# Reading a nanobody interface on a lysozyme inhibitor domain, one mutation at a time

Target, a C-type lysozyme inhibitor domain-containing protein from Enterobacterales: MKKAIIATLAGFTLAGCSQFSHQTESPTEELHYQCGTLPLTITLDKPAQQVSMVLDGEQLKLKQIESASGTQYSDGHYTFWSKGNQAFVQRGENVIIDDCVQK

Starting design, a nanobody (VHH) of 122 residues: QVQLQESGGGLVQAGGSLRLSCAKSGRTSGILVMGWFRQAPGKEREFVAAIYQYIPDTNYADSVKGRFTILRDKGMNTAYLQMNSLEPEDTAVYYCAADRTLDIGRSAYIFWGQGTQVTVSS

Backbone model:
Amino acid sequence: MKKAIIATLAGFTLAGCSQFSHQTESPTEELHYQCGTLPLTITLDKPAQQVSMVLDGEQLKLKQIESASGTQYSDGHYTFWSKGNQAFVQRGENVIIDDCVQK
Amino acid sequence: QVQLQESGGGLVQAGGSLRLSCAKSGRTSGILVMGWFRQAPGKEREFVAAIYQYIPDTNYADSVKGRFTILRDKGMNTAYLQMNSLEPEDTAVYYCAADRTLDIGRSAYIFWGQGTQVTVSS
């Protein structure tokens, strides 16, 4: 009678449960700047090395590029420069938003 | 095309003061940093100070901290170097430089003035 137990059925129980752990990440962060009288909000995506902003009703996505000092993000036309809690924005060579301080 | 013009050099007694000026002209909107360097006879050109044009930040060489102040006048396209408590070892040709990046390292500066002599006598 006890041979039919085939406790093998109970043995399937437990290895599978631990494999269900799941990790999710939300890697984006909003940074809020005040640039004189102009508020500027950017979305920072560190894993993608990208910032996003809305400028004149246009959504901009700027990729990080190599910089020896500070951090710069560009799409070849707009550039967001940051250093510490300070920033500015260029369009081409022209600085169009300056004196930004993170709130 | 950016031109840099220094002025304000001269002879001064130890403990005295001078103010150097550097005016930039031409296509200046893309200049992000202005700096001062100096070169004594037989020495390499060394960093003195830098000022960022579009954020309120400055940098100084350790040898001049507390004695020299770099300033800018955004409306005049001019950087200044106020030099106080001058010592004979401050004797050098002082060069203005300008840069289109935020890098303040010597190799980043692509525009240079002709230099102005500062001589500090004992």
């Amino acid at each position: 009678m006890k041979k039919a137990i085939i406790a093998t059925l109970a043995g399937f129980t437990l290895a599978g449960c631990s494999q269900f752990s799941h990790q999710t990440e939300s890697p984006t962060e909003e940074l809020h700047y005040q640039c004189g009288t102009l508020p500027l909000t950017i979305t920072l995506d560190k894993p993608a090395q990208q910032v996003s902003m809305v400028l004149d009703g246009e959504q901009l996505k700027l990729k990080q590029i190599e910089s020896a000092s500070g951090t710069q993000y560009s799409d070849g036309h707009y550039t967001f420069w940051s250093k510490g809690n300070q920033a500015f924005v260029q369009r081409g060579e022209n600085v169009i938003i300056d004196d930004c301080v993170q709130k | 095309q950016v031109q840099l013009q220094e002025s304000g050099g001269g002879l001064v007694q130890a403990g005295g003061s001078l103010r150097l000026s550097c005016a930039k002209s031409g296509r200046t909107s893309g200049i992000l940093v202005m700096g001062w360097f100096r070169q004594a006879p037989g020495k390499e050109r060394e960093f003195v100070a830098a000022i960022y044009q579009y954020i309120p930040d400055t940098n100084y060489a350790d040898s001049v901290k507390g004695r020299f102040t770099i300033l800018r006048d955004k409306g005049m396209n001019t950087a200044y170097l106020q030099m106080n408590s001058l010592e004979p070892e401050d004797t050098a040709v002082y060069y203005c430089a300008a840069d289109r990046t935020l890098d303040i390292g010597r190799s980043a500066y692509i525009f240079w003035g002709q230099g102005t002599q500062v001589t500090v006598s004992s």

Proteins of this family block lysozyme, an enzyme that breaks down bacterial cell walls. Residue numbers simply count along each chain, so the nanobody's do not follow an antibody scheme. Structures and outcomes alike are computed, not measured: every verdict on binding is a forecast from a modelled interface, and whether any design really binds is unknown.

The site on the target is mostly strand. W81, S82, K83, Q86, A87, F88, Q90, N94 and V95 lie in strands, while A68, S69, G70, E93 and D98 sit in loops. It offers greasy surface around W81, F88 and V95, a positive charge at K83, and negative charges at E93 and D98, with D99 next door.

The starting nanobody meets it with three loops. In CDR1, R27 forms a salt bridge with E93, S29 hydrogen-bonds to N94, and L32 rests on W81 and F88. In CDR2, Y52 lies against K83, Y54 and I55 cover the center, P56 touches Q86, and D57 pairs with K83. In CDR3, R100 forms a second salt bridge with E93, L102 covers W81 and F88, and D103 sits on A68.

Each design below changes the current lead, which at first is the starting nanobody.

## R100Y

What happens if R100 in CDR3, one of two arginines paired with the target's E93, becomes tyrosine? The design ranks worse, and the current lead stays. R100 holds E93 through a salt bridge; for Y100 the model settles on no reliable placement. Tyrosine is neutral, so the likely reason is that it cannot replace the charge attraction.

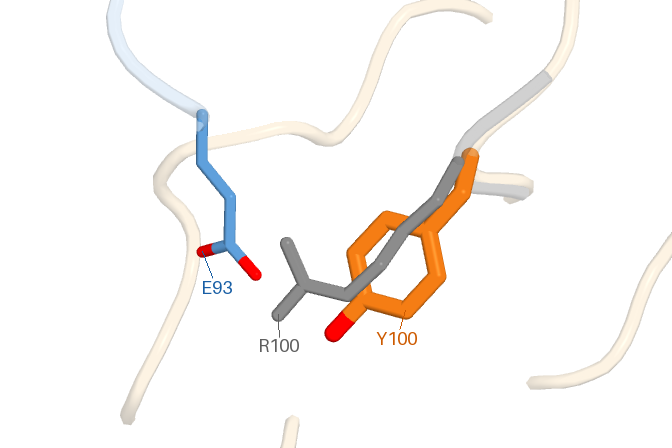
R100Y, with the old side chain in gray, the new one in orange and the target's E93 in blue. These views use one predicted model apiece and draw its polar contacts as dashes; a bond that most other predictions lack is treated as absent in the text.

## T101I

Next door in CDR3, T101 only grazes the target's W81. Does a greasier isoleucine there help? Predicted binding is weaker, so T101 remains in the lead. The position of I101 is not modelled with confidence, and T101 had little contact to lose. The contacts therefore don't explain the result.

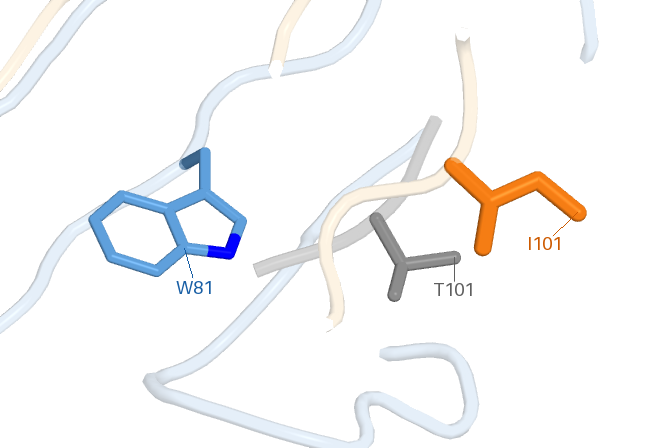
T101I beside the target's W81.

## I55S

I55 sits in CDR2, against the target's K83, Q86, A87 and F88. What does a small, polar serine do in its place? It is computed to be strongly unfavorable, and the lead keeps I55. The isoleucine covers a broad patch, whereas S55 has no dependable modelled position. Serine probably offers too little greasy surface to cover the same ground.

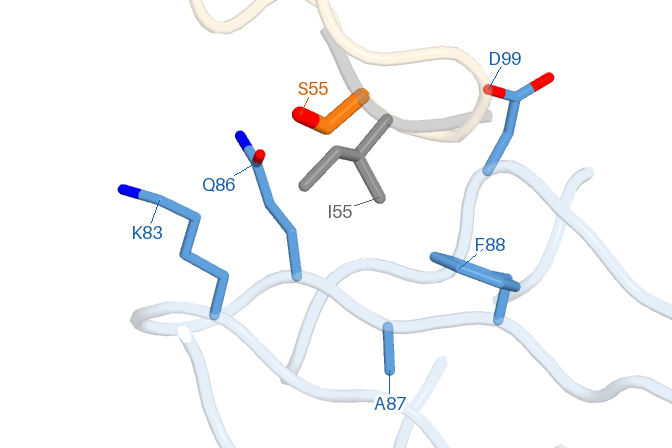
I55S laid onto the earlier design's pose, with the target's K83, Q86, A87, F88 and D99.

## Y54L

Y54, also in CDR2, lies against the target's F88, V95 and D98, and its backbone hydrogen-bonds with the backbone of D99. Can leucine, greasy but not aromatic, take over? The design ranks far lower, and Y54 stays. The model gives L54 no trustworthy placement. Leucine lacks tyrosine's ring and hydroxyl, and losing that broad, partly polar surface may be what costs it.

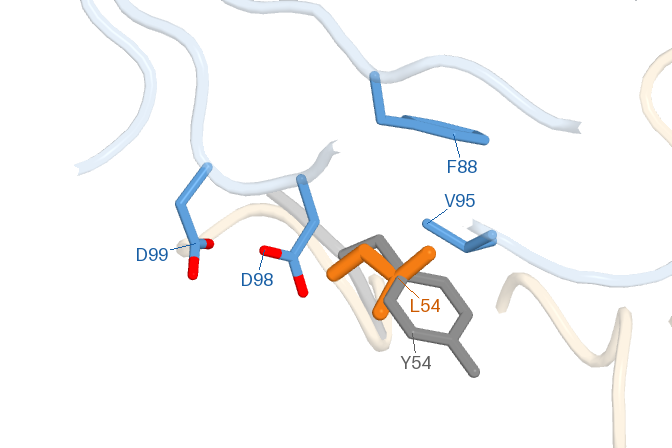
Y54L laid onto the earlier design's pose, with the target's F88, V95, D98 and D99.

## Y54F + I55P

Suppose Y54 keeps its ring but loses its hydroxyl as phenylalanine, while neighboring I55 becomes proline. How does the pair fare? It is predicted to be strongly deleterious, and neither mutation is carried forward. Y54 and I55 together cover much of the strand surface from K83 to V95; neither F54 nor P55 is placed reliably. Proline is smaller than isoleucine and stiffens the backbone, which may contribute, but the pair cannot show which mutation does the damage.

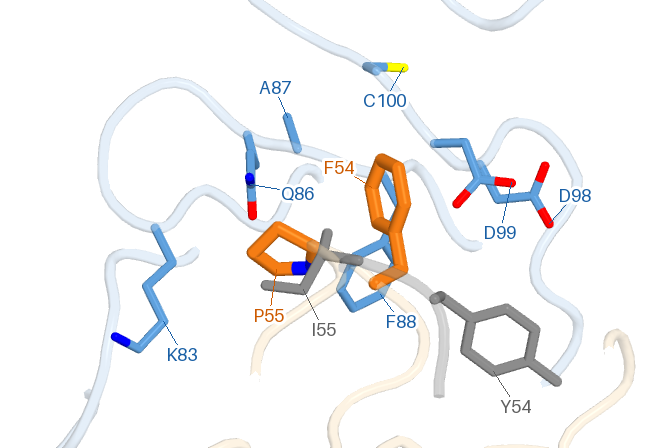
Y54F + I55P laid onto the earlier design's pose, with the target's K83, Q86, A87, F88, D98, D99 and C100.

## R27N

R27 in CDR1 is the other arginine paired with the target's E93. Is a polar but neutral asparagine enough? The design ranks worse, and R27 stays in the lead. The salt bridge to E93 is the contact at stake, and N27 has no clear modelled position. As asparagine carries no charge, it presumably cannot make up for that attraction.

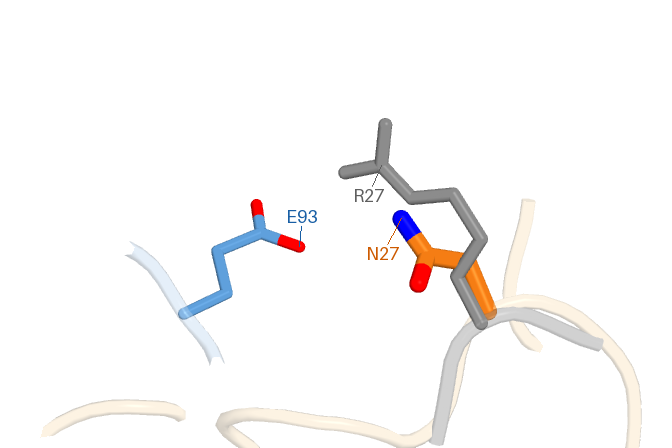
R27N laid onto the earlier design's pose, with the target's E93.

## L32Q

L32 in CDR1 rests on the target's W81 and F88. What if it becomes glutamine, longer and polar? Predicted binding is far weaker, and the lead is unchanged. The old contact is greasy on both sides, while Q32 cannot be placed with confidence. A likely reason is that a polar amide is poorly suited to sitting against two aromatic residues.

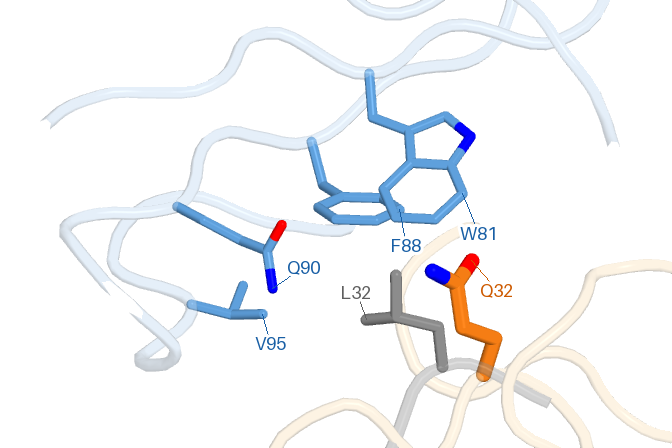
L32Q with the target's W81, F88, Q90 and V95.

## S29T + G30A

Two CDR1 neighbors each gain a methyl group here: S29, which hydrogen-bonds to the target's N94, becomes threonine, and G30, which just brushes E93, becomes alanine. Does the extra bulk pay? The pair ranks worse, and the lead keeps S29 and G30. Neither new residue has a confident modelled position. Threonine still has a hydroxyl, so added bulk in a close-fitting stretch is a plausible cause, though the two mutations are not separated.

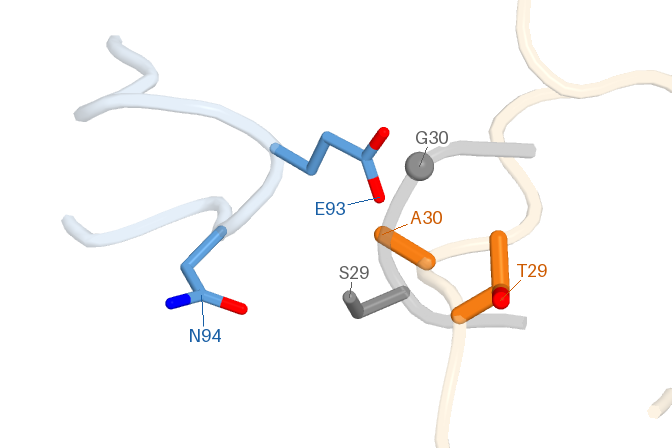
S29T + G30A with the target's E93 and N94.

## L32V

Back at L32, what does valine do, staying greasy but with a shorter side chain? It is predicted to be deleterious, though not as severely as glutamine at the same position. L32 stays. The leucine's contacts with the target's W81 and F88 are not reliably replaced by V32. Valine keeps the right polarity but is smaller, so it probably fills the space less well.

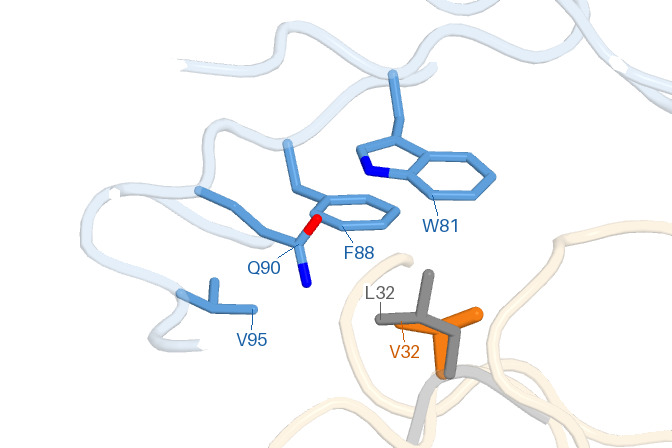
L32V with the target's W81, F88, Q90 and V95.

## D57T

D57 in CDR2 forms a salt bridge with the target's K83. Can threonine, polar but uncharged, stand in? The design ranks far worse, and D57 remains. T57 gets no dependable placement in the model. Threonine has no negative charge to offer the lysine, which fits the size of the drop.

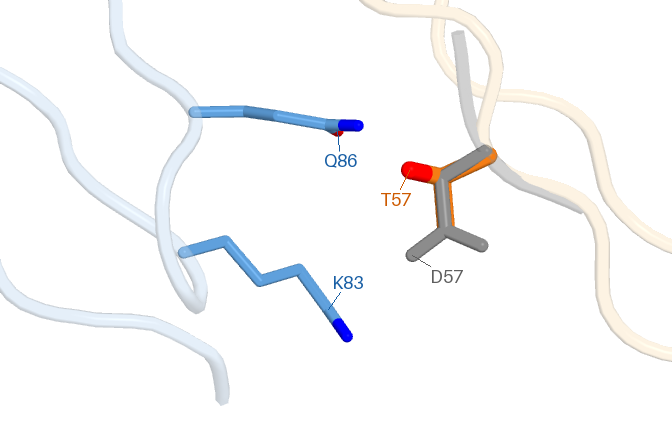
D57T laid onto the earlier design's pose, with the target's K83 and Q86.

## S29A + R100K

Now S29 in CDR1 becomes alanine, giving up its hydroxyl, and R100 in CDR3 becomes lysine, swapping one positive side chain for another. What is the net effect? The pair ranks better, and both mutations are carried into a new current lead. S29's hydrogen bond to the target's N94 disappears, leaving A29 in only slight contact with E93 and N94. K100 keeps the salt bridge with E93. The retained charge at 100 fits the result, but the pair does not show which mutation brings the gain.

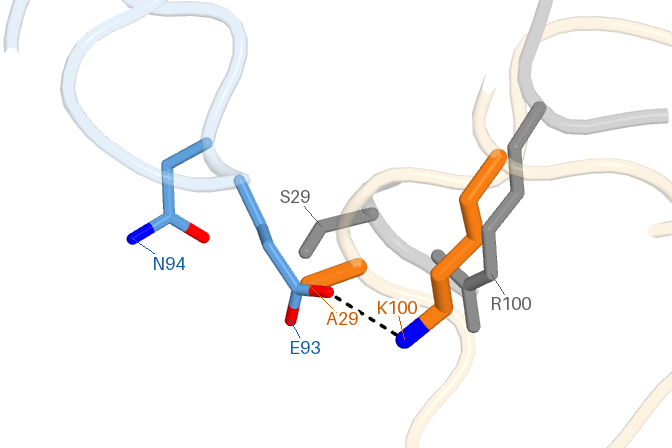
S29A + R100K with the target's E93 and N94.

## Y54M

In the new lead, Y54 still lies against the target's F88, V95 and D98, though its backbone bond with D99 is no longer seen. Would methionine, long and flexible, do as well? It is computed to be strongly unfavorable, so Y54 stays. M54 has no reliable modelled position. Like leucine, methionine is greasy but has no ring, and that shared lack may explain both results.

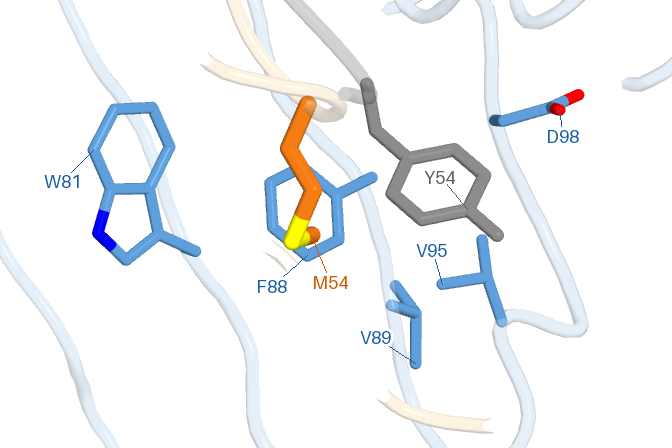
Y54M laid onto the earlier design's pose, with the target's W81, F88, V89, V95 and D98.

## Y54W

If a ring matters at 54, what about tryptophan, which has a larger one? Predicted binding is far weaker, and the lead does not change. Y54's contacts with the target's F88, V95 and D98 give way to a W54 that the model cannot place with confidence. Being aromatic is evidently not enough in the predictions; tryptophan's extra size may fit poorly here.

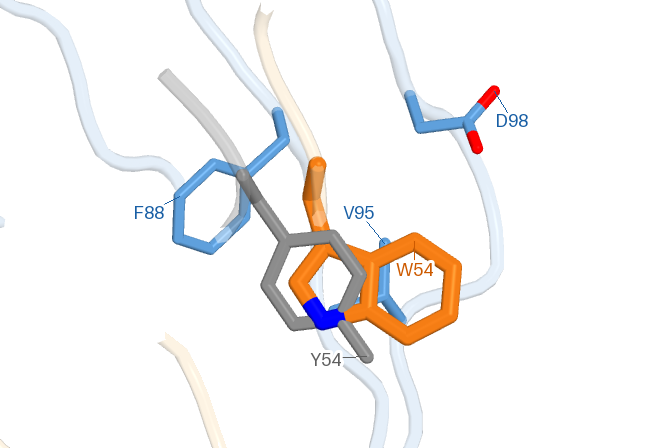
Y54W with the target's F88, V95 and D98.

## P56R

P56 in CDR2 rests on the target's Q86, close to acidic D99. What does a long, positive arginine do there? The design ranks far higher and becomes the current lead. R56 hydrogen-bonds to Q86 through its own backbone and forms a salt bridge with D99, where proline had only the contact with Q86. The new attraction between opposite charges is the likeliest source of the gain.

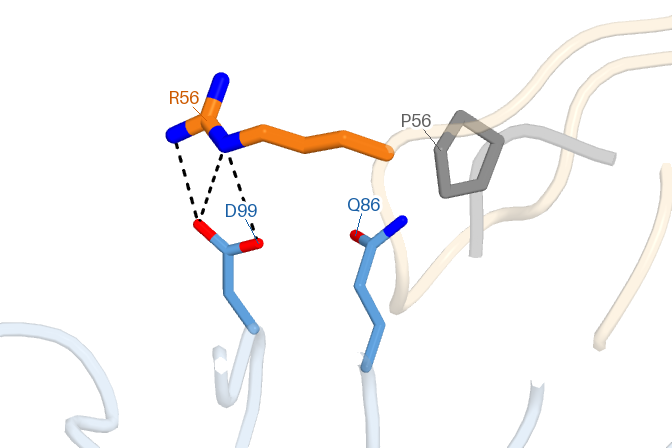
P56R with the target's Q86 and D99.

## K100N + L102M

Two CDR3 positions change together: K100, paired with the target's E93, becomes asparagine, and L102, which covers S69, W81 and F88, becomes methionine. Does CDR3 tolerate this? The pair ranks worse, and the lead keeps K100 and L102. N100 has no steady contact with the target. M102 keeps its backbone hydrogen bond to S69 and still covers W81 and F88, but no longer rests on S69. The lost charge at 100 is a reasonable suspect, though the smaller change at 102 cannot be ruled out.

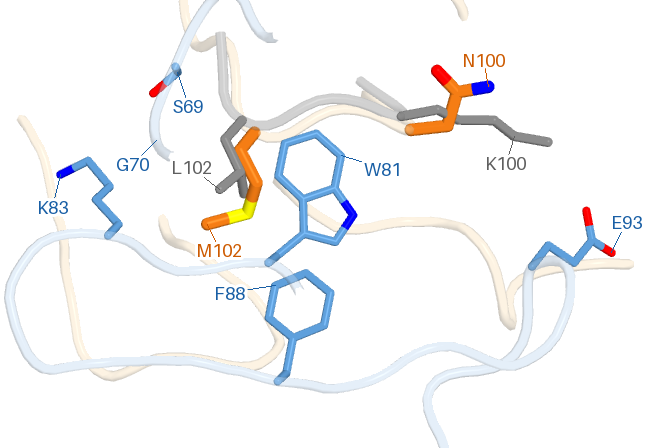
K100N + L102M with the target's S69, G70, W81, K83, F88 and E93.

## Y52R + Y54F

Y52 in CDR2 lies against the target's K83. What if it becomes arginine while Y54 becomes phenylalanine? The pair is predicted to be strongly deleterious, and both tyrosines stay. Neither R52 nor F54 is confidently placed. An arginine near K83 puts like charges together, which may hurt, but Y54F comes along, so the blame cannot be assigned.

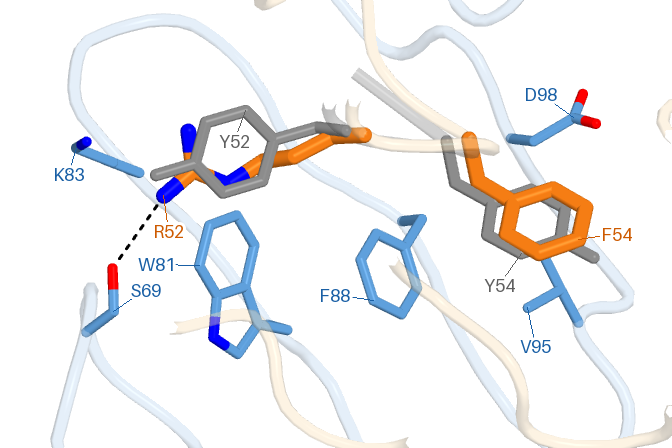
Y52R + Y54F with the target's S69, W81, K83, F88, V95 and D98.

## D57E

In the current lead, D57 makes only slight contact with the target's K83. Does glutamate, with the same charge on a longer side chain, change matters? The design ranks better, and E57 joins the lead. It forms a salt bridge with K83 that D57 no longer makes in this lead. The extra length probably lets the negative charge reach the lysine.

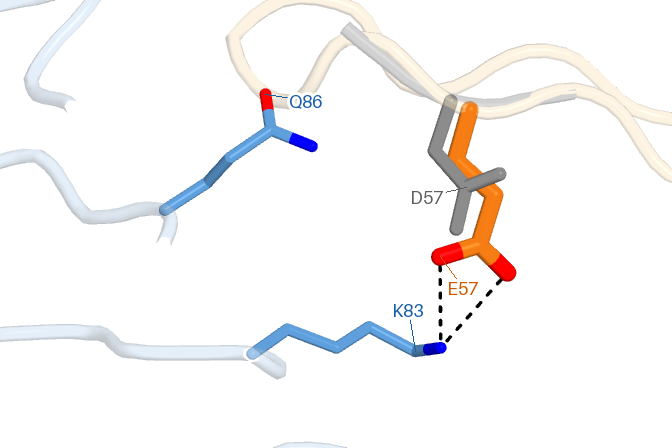
D57E with the target's K83 and Q86.

## The design that leads at the end

The best design carries S29A, R100K, P56R and D57E, and ranks far better than the starting nanobody: QVQLQESGGGLVQAGGSLRLSCAKSGRTAGILVMGWFRQAPGKEREFVAAIYQYIRETNYADSVKGRFTILRDKGMNTAYLQMNSLEPEDTAVYYCAADKTLDIGRSAYIFWGQGTQVTVSS

Its modelled interface is confident. L32 and L102 cover the target's W81 and F88, Y54 reaches F88, V95 and D98, and I55 rests on Q86 and F88. E57 pairs with K83 and K100 with E93, while D103 sits on A68. R56 keeps its backbone bond to Q86, but its salt bridge with D99 is not listed in this last model, so that contact is less certain than the gain that came with it.

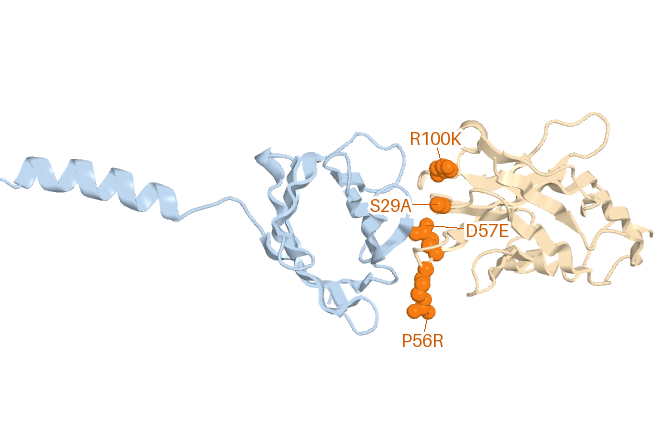
The whole final complex, with the target in pale blue, the binder in pale orange, and the side chains that differ from the start as orange spheres.

## What this target wants from a binder

The predictions favor a greasy center ringed by matched charges. At 32, leucine suits W81 and F88; valine ranks worse and polar glutamine far worse. At 55, isoleucine is favored over serine, and proline fared badly only alongside Y54F. At 54, tyrosine stands alone: leucine, methionine and tryptophan all rank far lower, as do both pairs containing phenylalanine. L102 is best kept, though methionine there was tested only beside K100N.

Around that center, charge should oppose charge. K83 wants a negative partner at 57, with glutamate ahead of aspartate in the latest lead and threonine far behind aspartate earlier. E93 favors positive side chains at 27 and 100. Lysine at 100 belongs to an improved pair, while neutral tyrosine ranks worse alone and asparagine worse in a pair. Arginine at 56 is strongly favored over proline.

What to avoid, then, is polar or undersized replacements in the greasy center, neutral ones where a charge is paired, and, more tentatively, positive charge at 52 near K83. Alanine at 29 is acceptable in its pairing with K100, but added bulk at 29 and 30 together is not favored.